# Shaping a nanobody against a truffle Myb/SANT-like protein

A tryptophan on one of the target's helices lies amid a patch of leucines, tyrosines and lysines, offering a binder both oily surface and charge. The target is a Myb/SANT-like domain-containing protein from the truffle family Tuberaceae, possibly just one domain of it, and the binder is a 112-residue nanobody. All structures and outcomes here come from a structural model, so they are plausible predictions that no experiment has checked.

Target sequence: MAKTKWTEAMVETMLRILYEQVLQGERAENGFKKKAWTAAKEGLRVIHNIDLEASQLKAKWSNLKKDYDTYTAIKNNSGFGWDNIQGVPTAPDSVWDAYLKAHPEAEKFCL

Starting nanobody: EVQLVESGGGLVQAGGSLRLSCVASGITDGMFFMAWYRQPPGNERDWVATIIFEATNYADSVKGRFTVSRDNAKNTLYLQMNSLEPEDTATYYCWDSDSEIWGQGTLVTVSS

Modelled complex:
Amino acid sequence: MAKTKWTEAMVETMLRILYEQVLQGERAENGFKKKAWTAAKEGLRVIHNIDLEASQLKAKWSNLKKDYDTYTAIKNNSGFGWDNIQGVPTAPDSVWDAYLKAHPEAEKFCL
Amino acid sequence: EVQLVESGGGLVQAGGSLRLSCVASGITDGMFFMAWYRQPPGNERDWVATIIFEATNYADSVKGRFTVSRDNAKNTLYLQMNSLEPEDTATYYCWDSDSEIWGQGTLVTVSS
């Protein structure tokens, strides 16, 4: 199955719309329900001219959570520094090399 | 599936502080998109605060007084409430992107 190329702008749009549902429409329901995903789908169609299925949005959301877990594991590791302006981890190549042997999923956060 | 249990409410005088907790059970991949709502007596449930990953946002009525935070190791969401006002009297509920059912909430009563 072909994967949709998600741009940063598309992610921002999806997250902003889901956040707006928390403010306005989802307060009667706990969790994201069909209405929230439909709103996010419509926003992507209108703003970015891309027609995605709710399942593709849910899959992207799941991957963002996994990415955050990886990011947080790096952030909590004392061998890394932080660039607070860019919000990214920093380390010498040797620290990255050692870390990536055990955590190959972290490669996306390595400069 | 995901169950949310709020606690930490009580009776407090205006100007006081409370810290609410929301413990999640049944969570498999962590708590990343969470919110607090409150329901004043006789009124609808209103949004209070949201935490999305590390970004936080607050209703104007609580900005500067309330702080939301999260401890994923304990599957717990917190709401630190300072400088409490009688208008903050409500039952407080947590919300999670993966939850299906509201918990019982925790009652906060702020007396003058």

Numbering runs sequentially along each chain, without an antibody numbering scheme. Swaps are always in the binder, whose three binding loops are CDR1, CDR2 and CDR3. Each trial is compared with the reference, the best design so far.

## Trial 1: F33I and E100D

In CDR1, F33 packs against target L18, Y19, V22, F32 and W61, while E100 in CDR3 only grazes target N30 and K33. What happens when they become isoleucine and aspartate?

Result: Predicted affinity falls sharply, and the model finds no reliable pose. Isoleucine probably cannot span the hydrophobic patch as the ring does, though the two swaps are not separated.

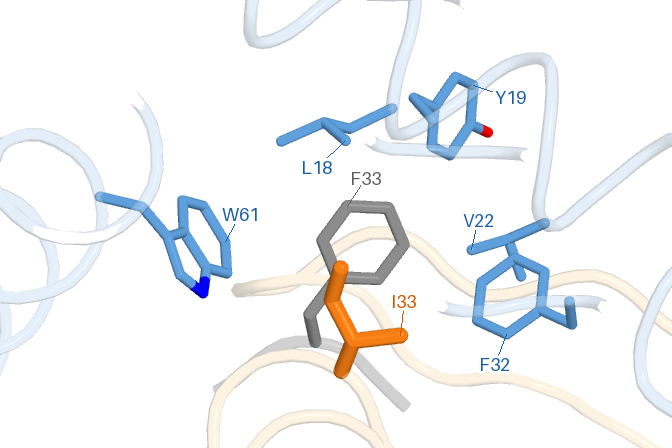
Close-up of F33I with target L18, Y19, V22, F32 and W61, showing the old side chain in gray, the new in orange and the target in blue. Dashes in these pictures mark polar contacts in a single prediction; the text counts only contacts that most of the models share.

## Trial 2: I52L and E54D

In CDR2, I52 rests on target Y19. E54 packs against and hydrogen-bonds to target Y68 and forms a salt bridge with K75. How do leucine and aspartate compare?

Result: The variant is superior by the score and becomes the reference. D54 keeps all of glutamate's contacts, L52 also reaches target W61, and binder N57 trades packing on Y19 for a hydrogen bond. Leucine's different branching may fit better between the two rings.

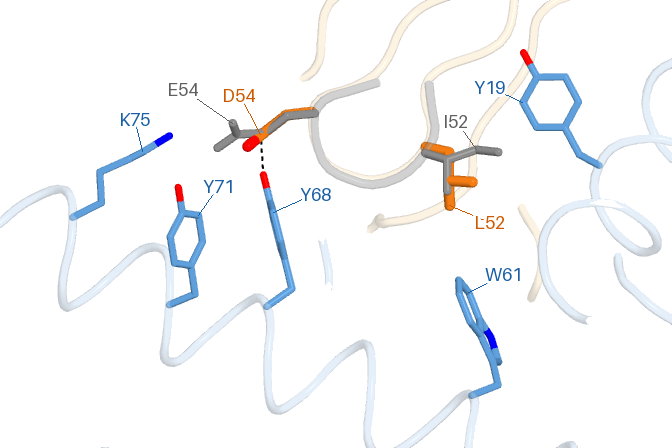
E54D and I52L beside target Y19, W61, Y68, Y71 and K75.

## Trial 3: F32I and A35L

Binder F32 lies against target K65, Y68 and D69, and its CDR1 neighbor A35 scarcely meets target V22. What do isoleucine and leucine do here?

Result: The pair is predicted to diminish binding. I32 lets go of D69, L35 presses on V22, and the pose shifts. Despite new contacts elsewhere, binder Y37 loses target V22 and D54 loses its salt bridge. The added bulk at 35 may displace the binder.

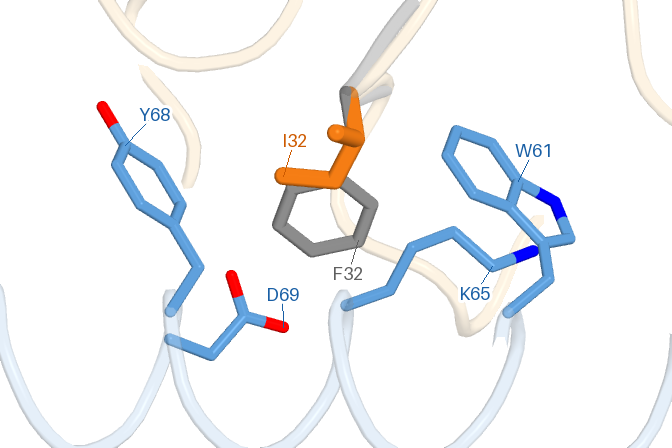
F32I with target W61, K65, Y68 and D69.

## Trial 4: D29S and S97F

D29 in CDR1 forms a salt bridge with target K65. S97 in CDR3 touches target F32, and their backbones share a hydrogen bond. How do serine at 29 and phenylalanine at 97 fare?

Result: Predicted affinity rises, and both swaps enter the reference. S29 gives up the salt bridge and position 97 its backbone bond, but F97 packs against target K33, W37 and W61. Burying a ring beside two tryptophans probably outweighs those losses.

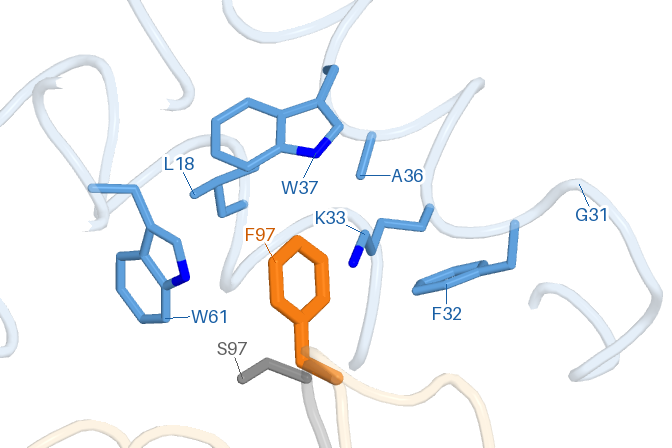
S97F among target F32, K33, A36, W37 and W61.

## Trial 5: T50W and F53N

In CDR2, T50 touches target Y19, and F53 nestles among target L15, W61, L64, K65 and Y68. What follows from enlarging the first and making the second polar?

Result: The design is far inferior by the score and has no dependable pose. Asparagine is a poor match for such oily surroundings, and tryptophan may crowd Y19.

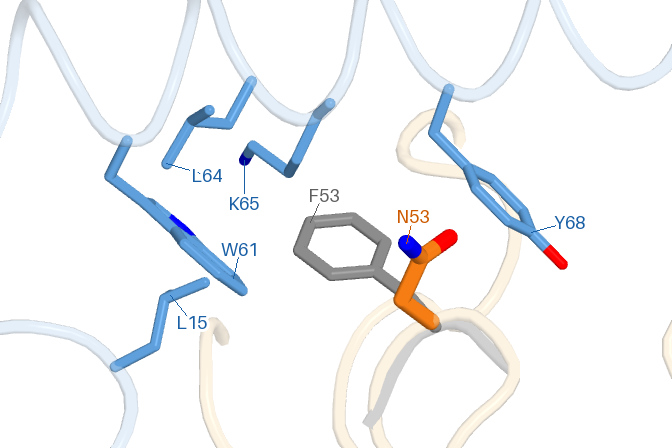
F53N with target L15, W61, L64, K65 and Y68.

## Trial 6: S29E and F33Y

Binder S29 just brushes target K65, while F33 covers target L18, Y19, V22 and W61. What is the effect of adding a charge to one and a hydroxyl to the other?

Result: Predicted affinity falls. E29 forms a salt bridge with K65, and Y33 hydrogen-bonds to the backbone of L18 and Y19, but it stops packing on Y19 and binder F32 loses W61. The new bonds may not repay the cost of burying a hydroxyl.

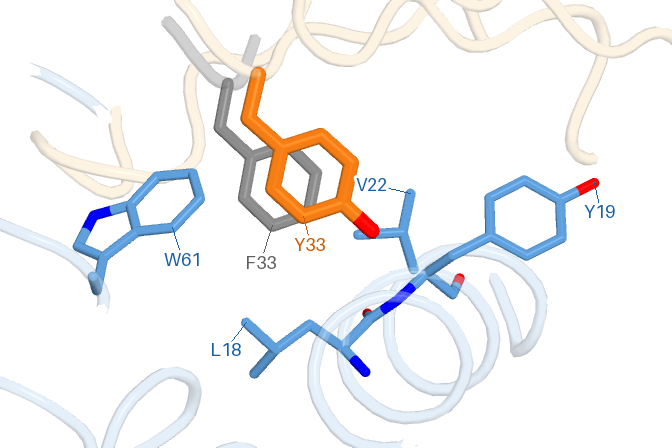
F33Y against target L18, Y19, V22 and W61.

## Trial 7: F53L and D98N

F53 sits between target L15, W61, L64, K65 and Y68. In CDR3, D98 forms a salt bridge with K65 and hydrogen-bonds to W61 and, through its backbone, K33. How do leucine and asparagine perform?

Result: They are predicted to diminish binding greatly, and no convincing pose emerges. Leucine offers less surface and asparagine has no charge to pair with K65, so either could be responsible.

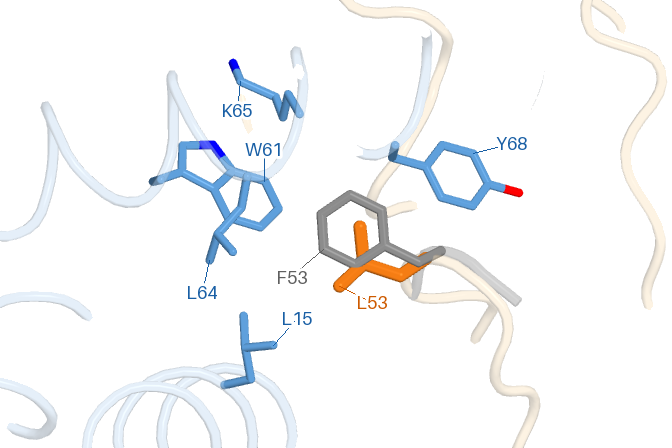
F53L beside target L15, W61, L64, K65 and Y68.

## Trial 8: F33I and L52A

Binder F33 contacts target L18, Y19, V22 and W61, and L52 contacts target L15 and W61. What happens when both shrink?

Result: Predicted affinity falls steeply, with the model unable to place the binder reliably. Both swaps remove nonpolar surface next to W61, probably leaving the interface underfilled.

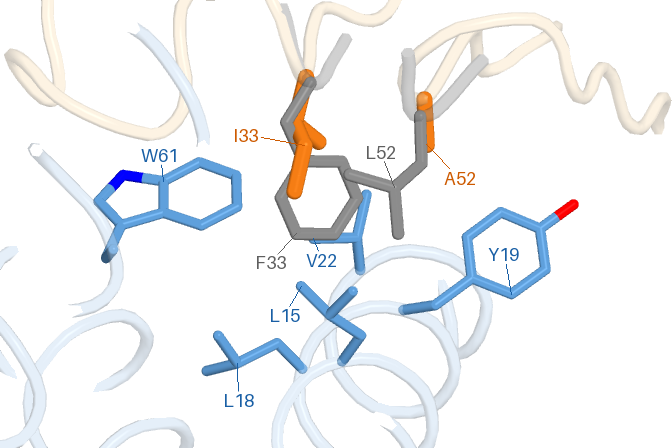
F33I and L52A with target L15, L18, Y19, V22 and W61.

## Trial 9: F53L and F97G

Binder F53 meets target W61 along with L15, L64, K65 and Y68, while F97 meets it along with K33 and W37. How does the design respond to leucine and glycine?

Result: It is much inferior by the score, and its pose is uncertain. Two rings disappear from around W61, and glycine may also loosen CDR3.

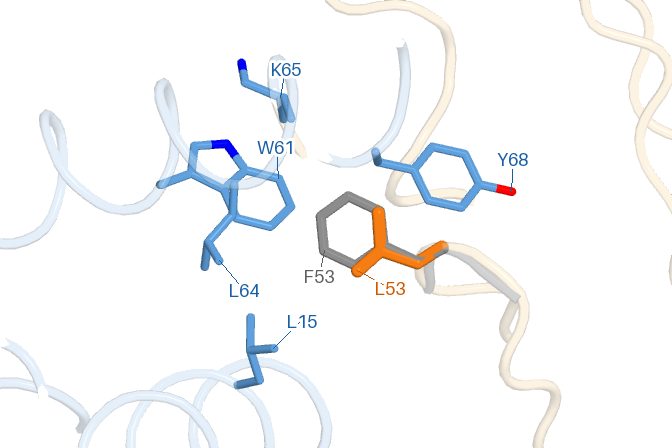
F53L among target L15, W61, L64, K65 and Y68.

## Trial 10: F97P and E100Q

F97 packs on target K33, W37 and W61, and binder E100 now touches K33 and hydrogen-bonds to its backbone. What do proline and glutamine bring?

Result: A large fall in predicted affinity follows, without a trustworthy pose. Proline lacks phenylalanine's reach and constrains the loop, while glutamine removes a negative charge near a lysine. Both may contribute.

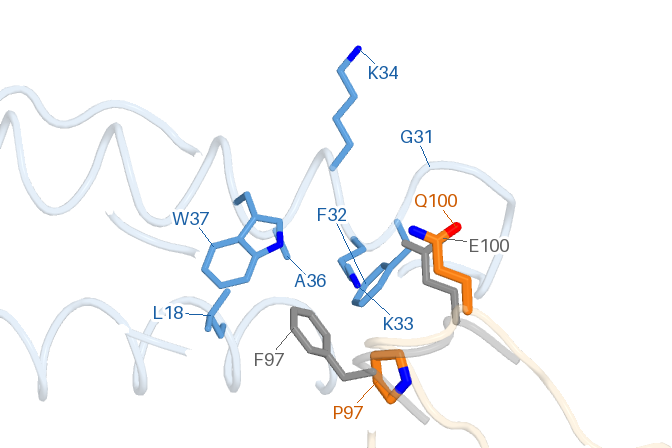
F97P and E100Q near target F32, K33, K34, A36 and W37.

## Trial 11: F32Y and E100D

Binder F32 lies against target W61, K65, Y68 and D69, and E100 against target K33, bonding to its backbone. What comes of adding a hydroxyl to the ring and shortening the acid?

Result: This pair is predicted to boost binding and joins the reference. Y32 keeps the ring's packing and adds a hydrogen bond to D69, the likeliest source of the gain. D100 still touches K33 but loses the backbone bond. Its acceptance here also points to F33I as the trouble in trial 1.

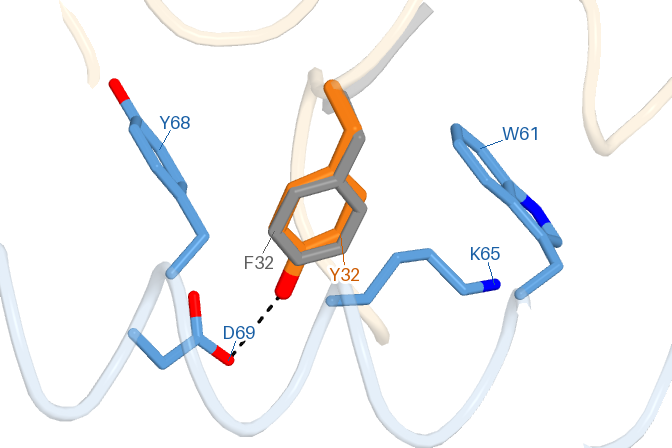
F32Y with target W61, K65, Y68 and D69.

## Trial 12: N57G and D98K

N57 in CDR2 rests on target Y19, while D98 pairs with target K65 and hydrogen-bonds to W61 and K33. What happens with glycine at 57 and a reversed charge at 98?

Result: Predicted affinity falls markedly. The pose shifts, G57 nearly leaves Y19, K98 only skims target R27, and binder Y32 loses D69. Repulsion between K98 and the target's lysines is a plausible cause.

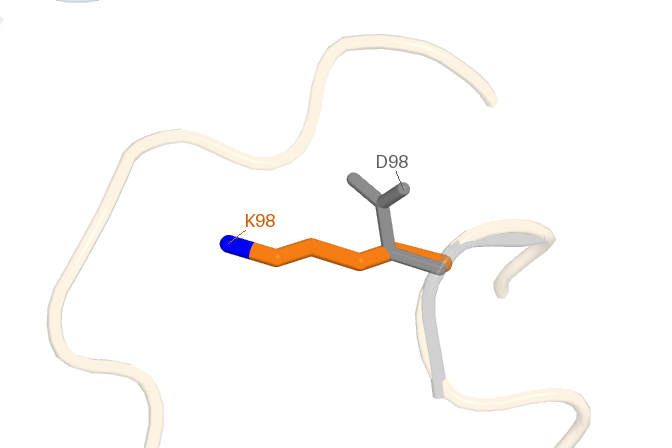
Close-up of D98K, with no target residue near enough to be drawn.

## Trial 13: L52R and F53V

Binder L52 touches target W61, and F53 touches W61, L64, K65 and Y68. How do arginine and valine suit this stretch of CDR2?

Result: By the score the variant is far inferior, and the model settles on no firm pose. Arginine brings charge to a largely nonpolar spot, and valine is probably too short to replace the ring.

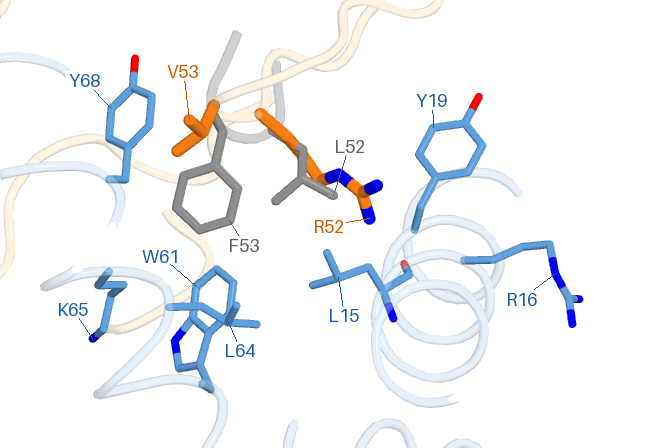
F53V and L52R near target L15, R16, Y19, W61, L64, K65 and Y68.

## Trial 14: Y32F and D98N

Binder Y32 hydrogen-bonds to target D69, and D98 forms its salt bridge with target K65. What is the effect of removing the hydroxyl and the charge?

Result: The swaps are predicted to diminish binding severely, leaving no credible pose. Earlier references dock with phenylalanine at 32, so suspicion falls mainly on the lost charge at 98.

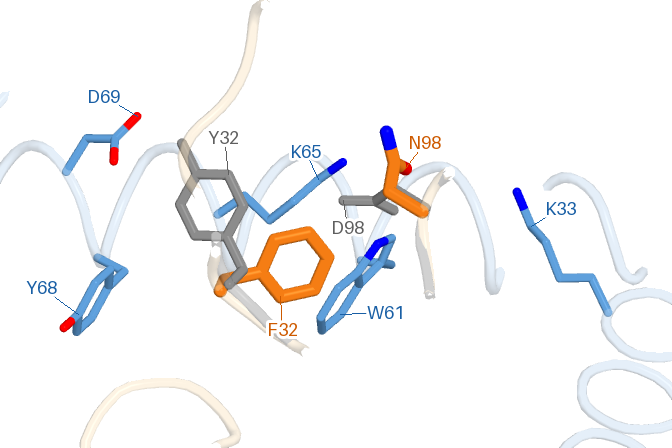
Y32F and D98N with target K33, W61, K65, Y68 and D69.

## Trial 15: L52Y and W95I

Binder L52 leans on target W61, and W95 in CDR3 covers target V22 and F32. What happens when one gains a ring and the other loses its rings?

Result: Predicted affinity falls a long way. Y52 packs on L15 and Y19 instead of W61, I95 merely grazes target R27, and binder F97 loses K33, W37 and W61. W95 may help hold CDR3 in place, though Y52 could share the blame.

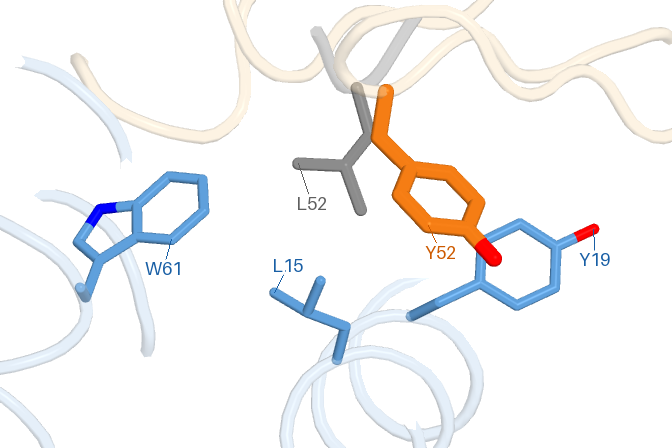
L52Y beside target L15, Y19 and W61.

## Trial 16: F33Y and F97L

Binder F33 contacts target L18, V22 and W61, and F97 contacts target F32, K33, W37 and W61. How do tyrosine and leucine compare?

Result: The design is greatly inferior by the score. Y33 again bonds to the backbone of L18 and Y19, while L97 retains only W61. This setback exceeds that of trial 6, which also has F33Y, suggesting that the ring at 97 matters.

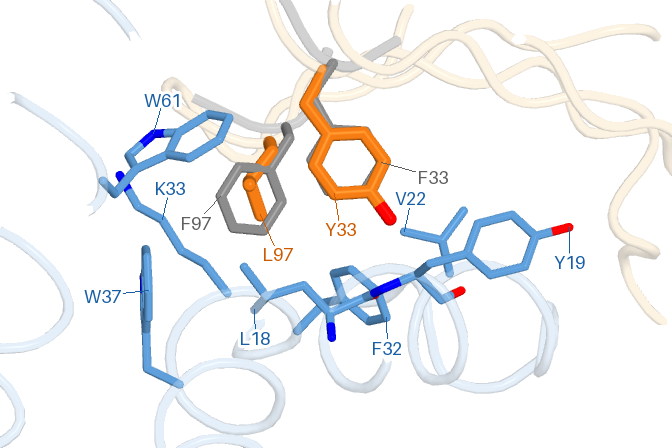
F33Y and F97L among target L18, Y19, V22, F32, K33, W37 and W61.

## Trial 17: Y32L and F33S

In CDR1, Y32 spans target W61, K65, Y68 and D69, and F33 spans L18, V22 and W61. What follows from leucine and serine?

Result: Predicted affinity falls heavily, and the binder's placement is unreliable. Leucine cannot hydrogen-bond to D69, and serine probably leaves the hydrophobic patch uncovered.

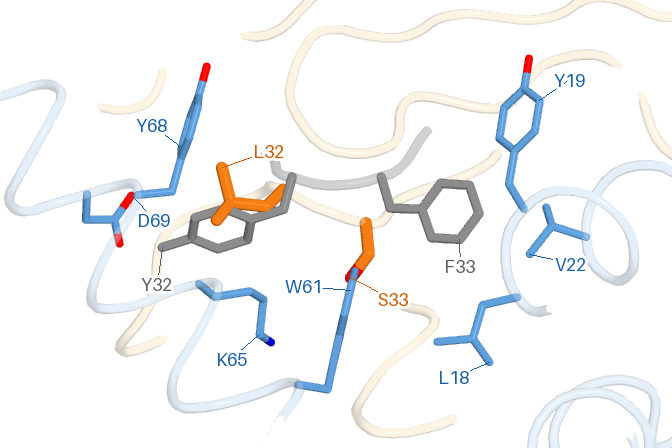
Y32L and F33S with target L18, Y19, V22, W61, K65, Y68 and D69.

## Trial 18: Y32Q and D54H

Binder Y32 packs along target W61, K65 and Y68 and bonds to D69, while D54 engages target Y68 and K75. How do glutamine and histidine fare?

Result: They are predicted to diminish binding substantially, with no secure pose. Glutamine lacks the ring's flat surface, and histidine lacks the negative charge that pairs with K75. Either loss could explain it.

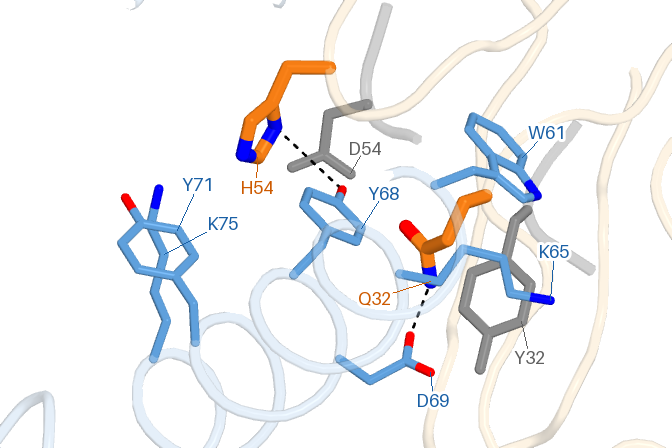
Y32Q and D54H near target W61, K65, Y68, D69, Y71 and K75.

## What this target wants from a binder

The best design is the reference from trial 11, carrying D29S, F32Y, I52L, E54D, S97F and E100D. It is far superior to the start by the score, although the model is only moderately confident in its interface.

Final sequence: EVQLVESGGGLVQAGGSLRLSCVASGITSGMYFMAWYRQPPGNERDWVATILFDATNYADSVKGRFTVSRDNAKNTLYLQMNSLEPEDTATYYCWDFDSDIWGQGTLVTVSS

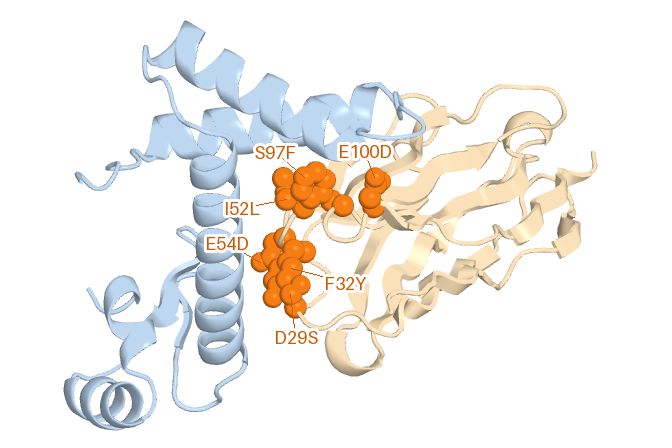
The final complex, with the target in pale blue, the binder in pale orange and side chains that differ from the start as orange spheres.

Because the swaps come in pairs, the role of each position is an inference. The predictions favor surrounding target W61 with large nonpolar side chains: binder F33 toward L18 and V22, F53 toward L64 and Y68, F97 toward W37, and L52 alongside. Binder W95 extends this cover over target V22 and F32.

At the edges, they favor tyrosine at binder position 32 to reach target D69, and aspartates at 98 and 54 to pair with K65 and K75. Serine suffices at 29, as does aspartate at 100.

They disfavor smaller replacements for the rings at 32, 33, 53, 95 and 97, a hydroxyl at 33, and loss of negative charge at 98 or 54. Added bulk at 35, 50 or 52 also appears only in designs with lower predicted affinity.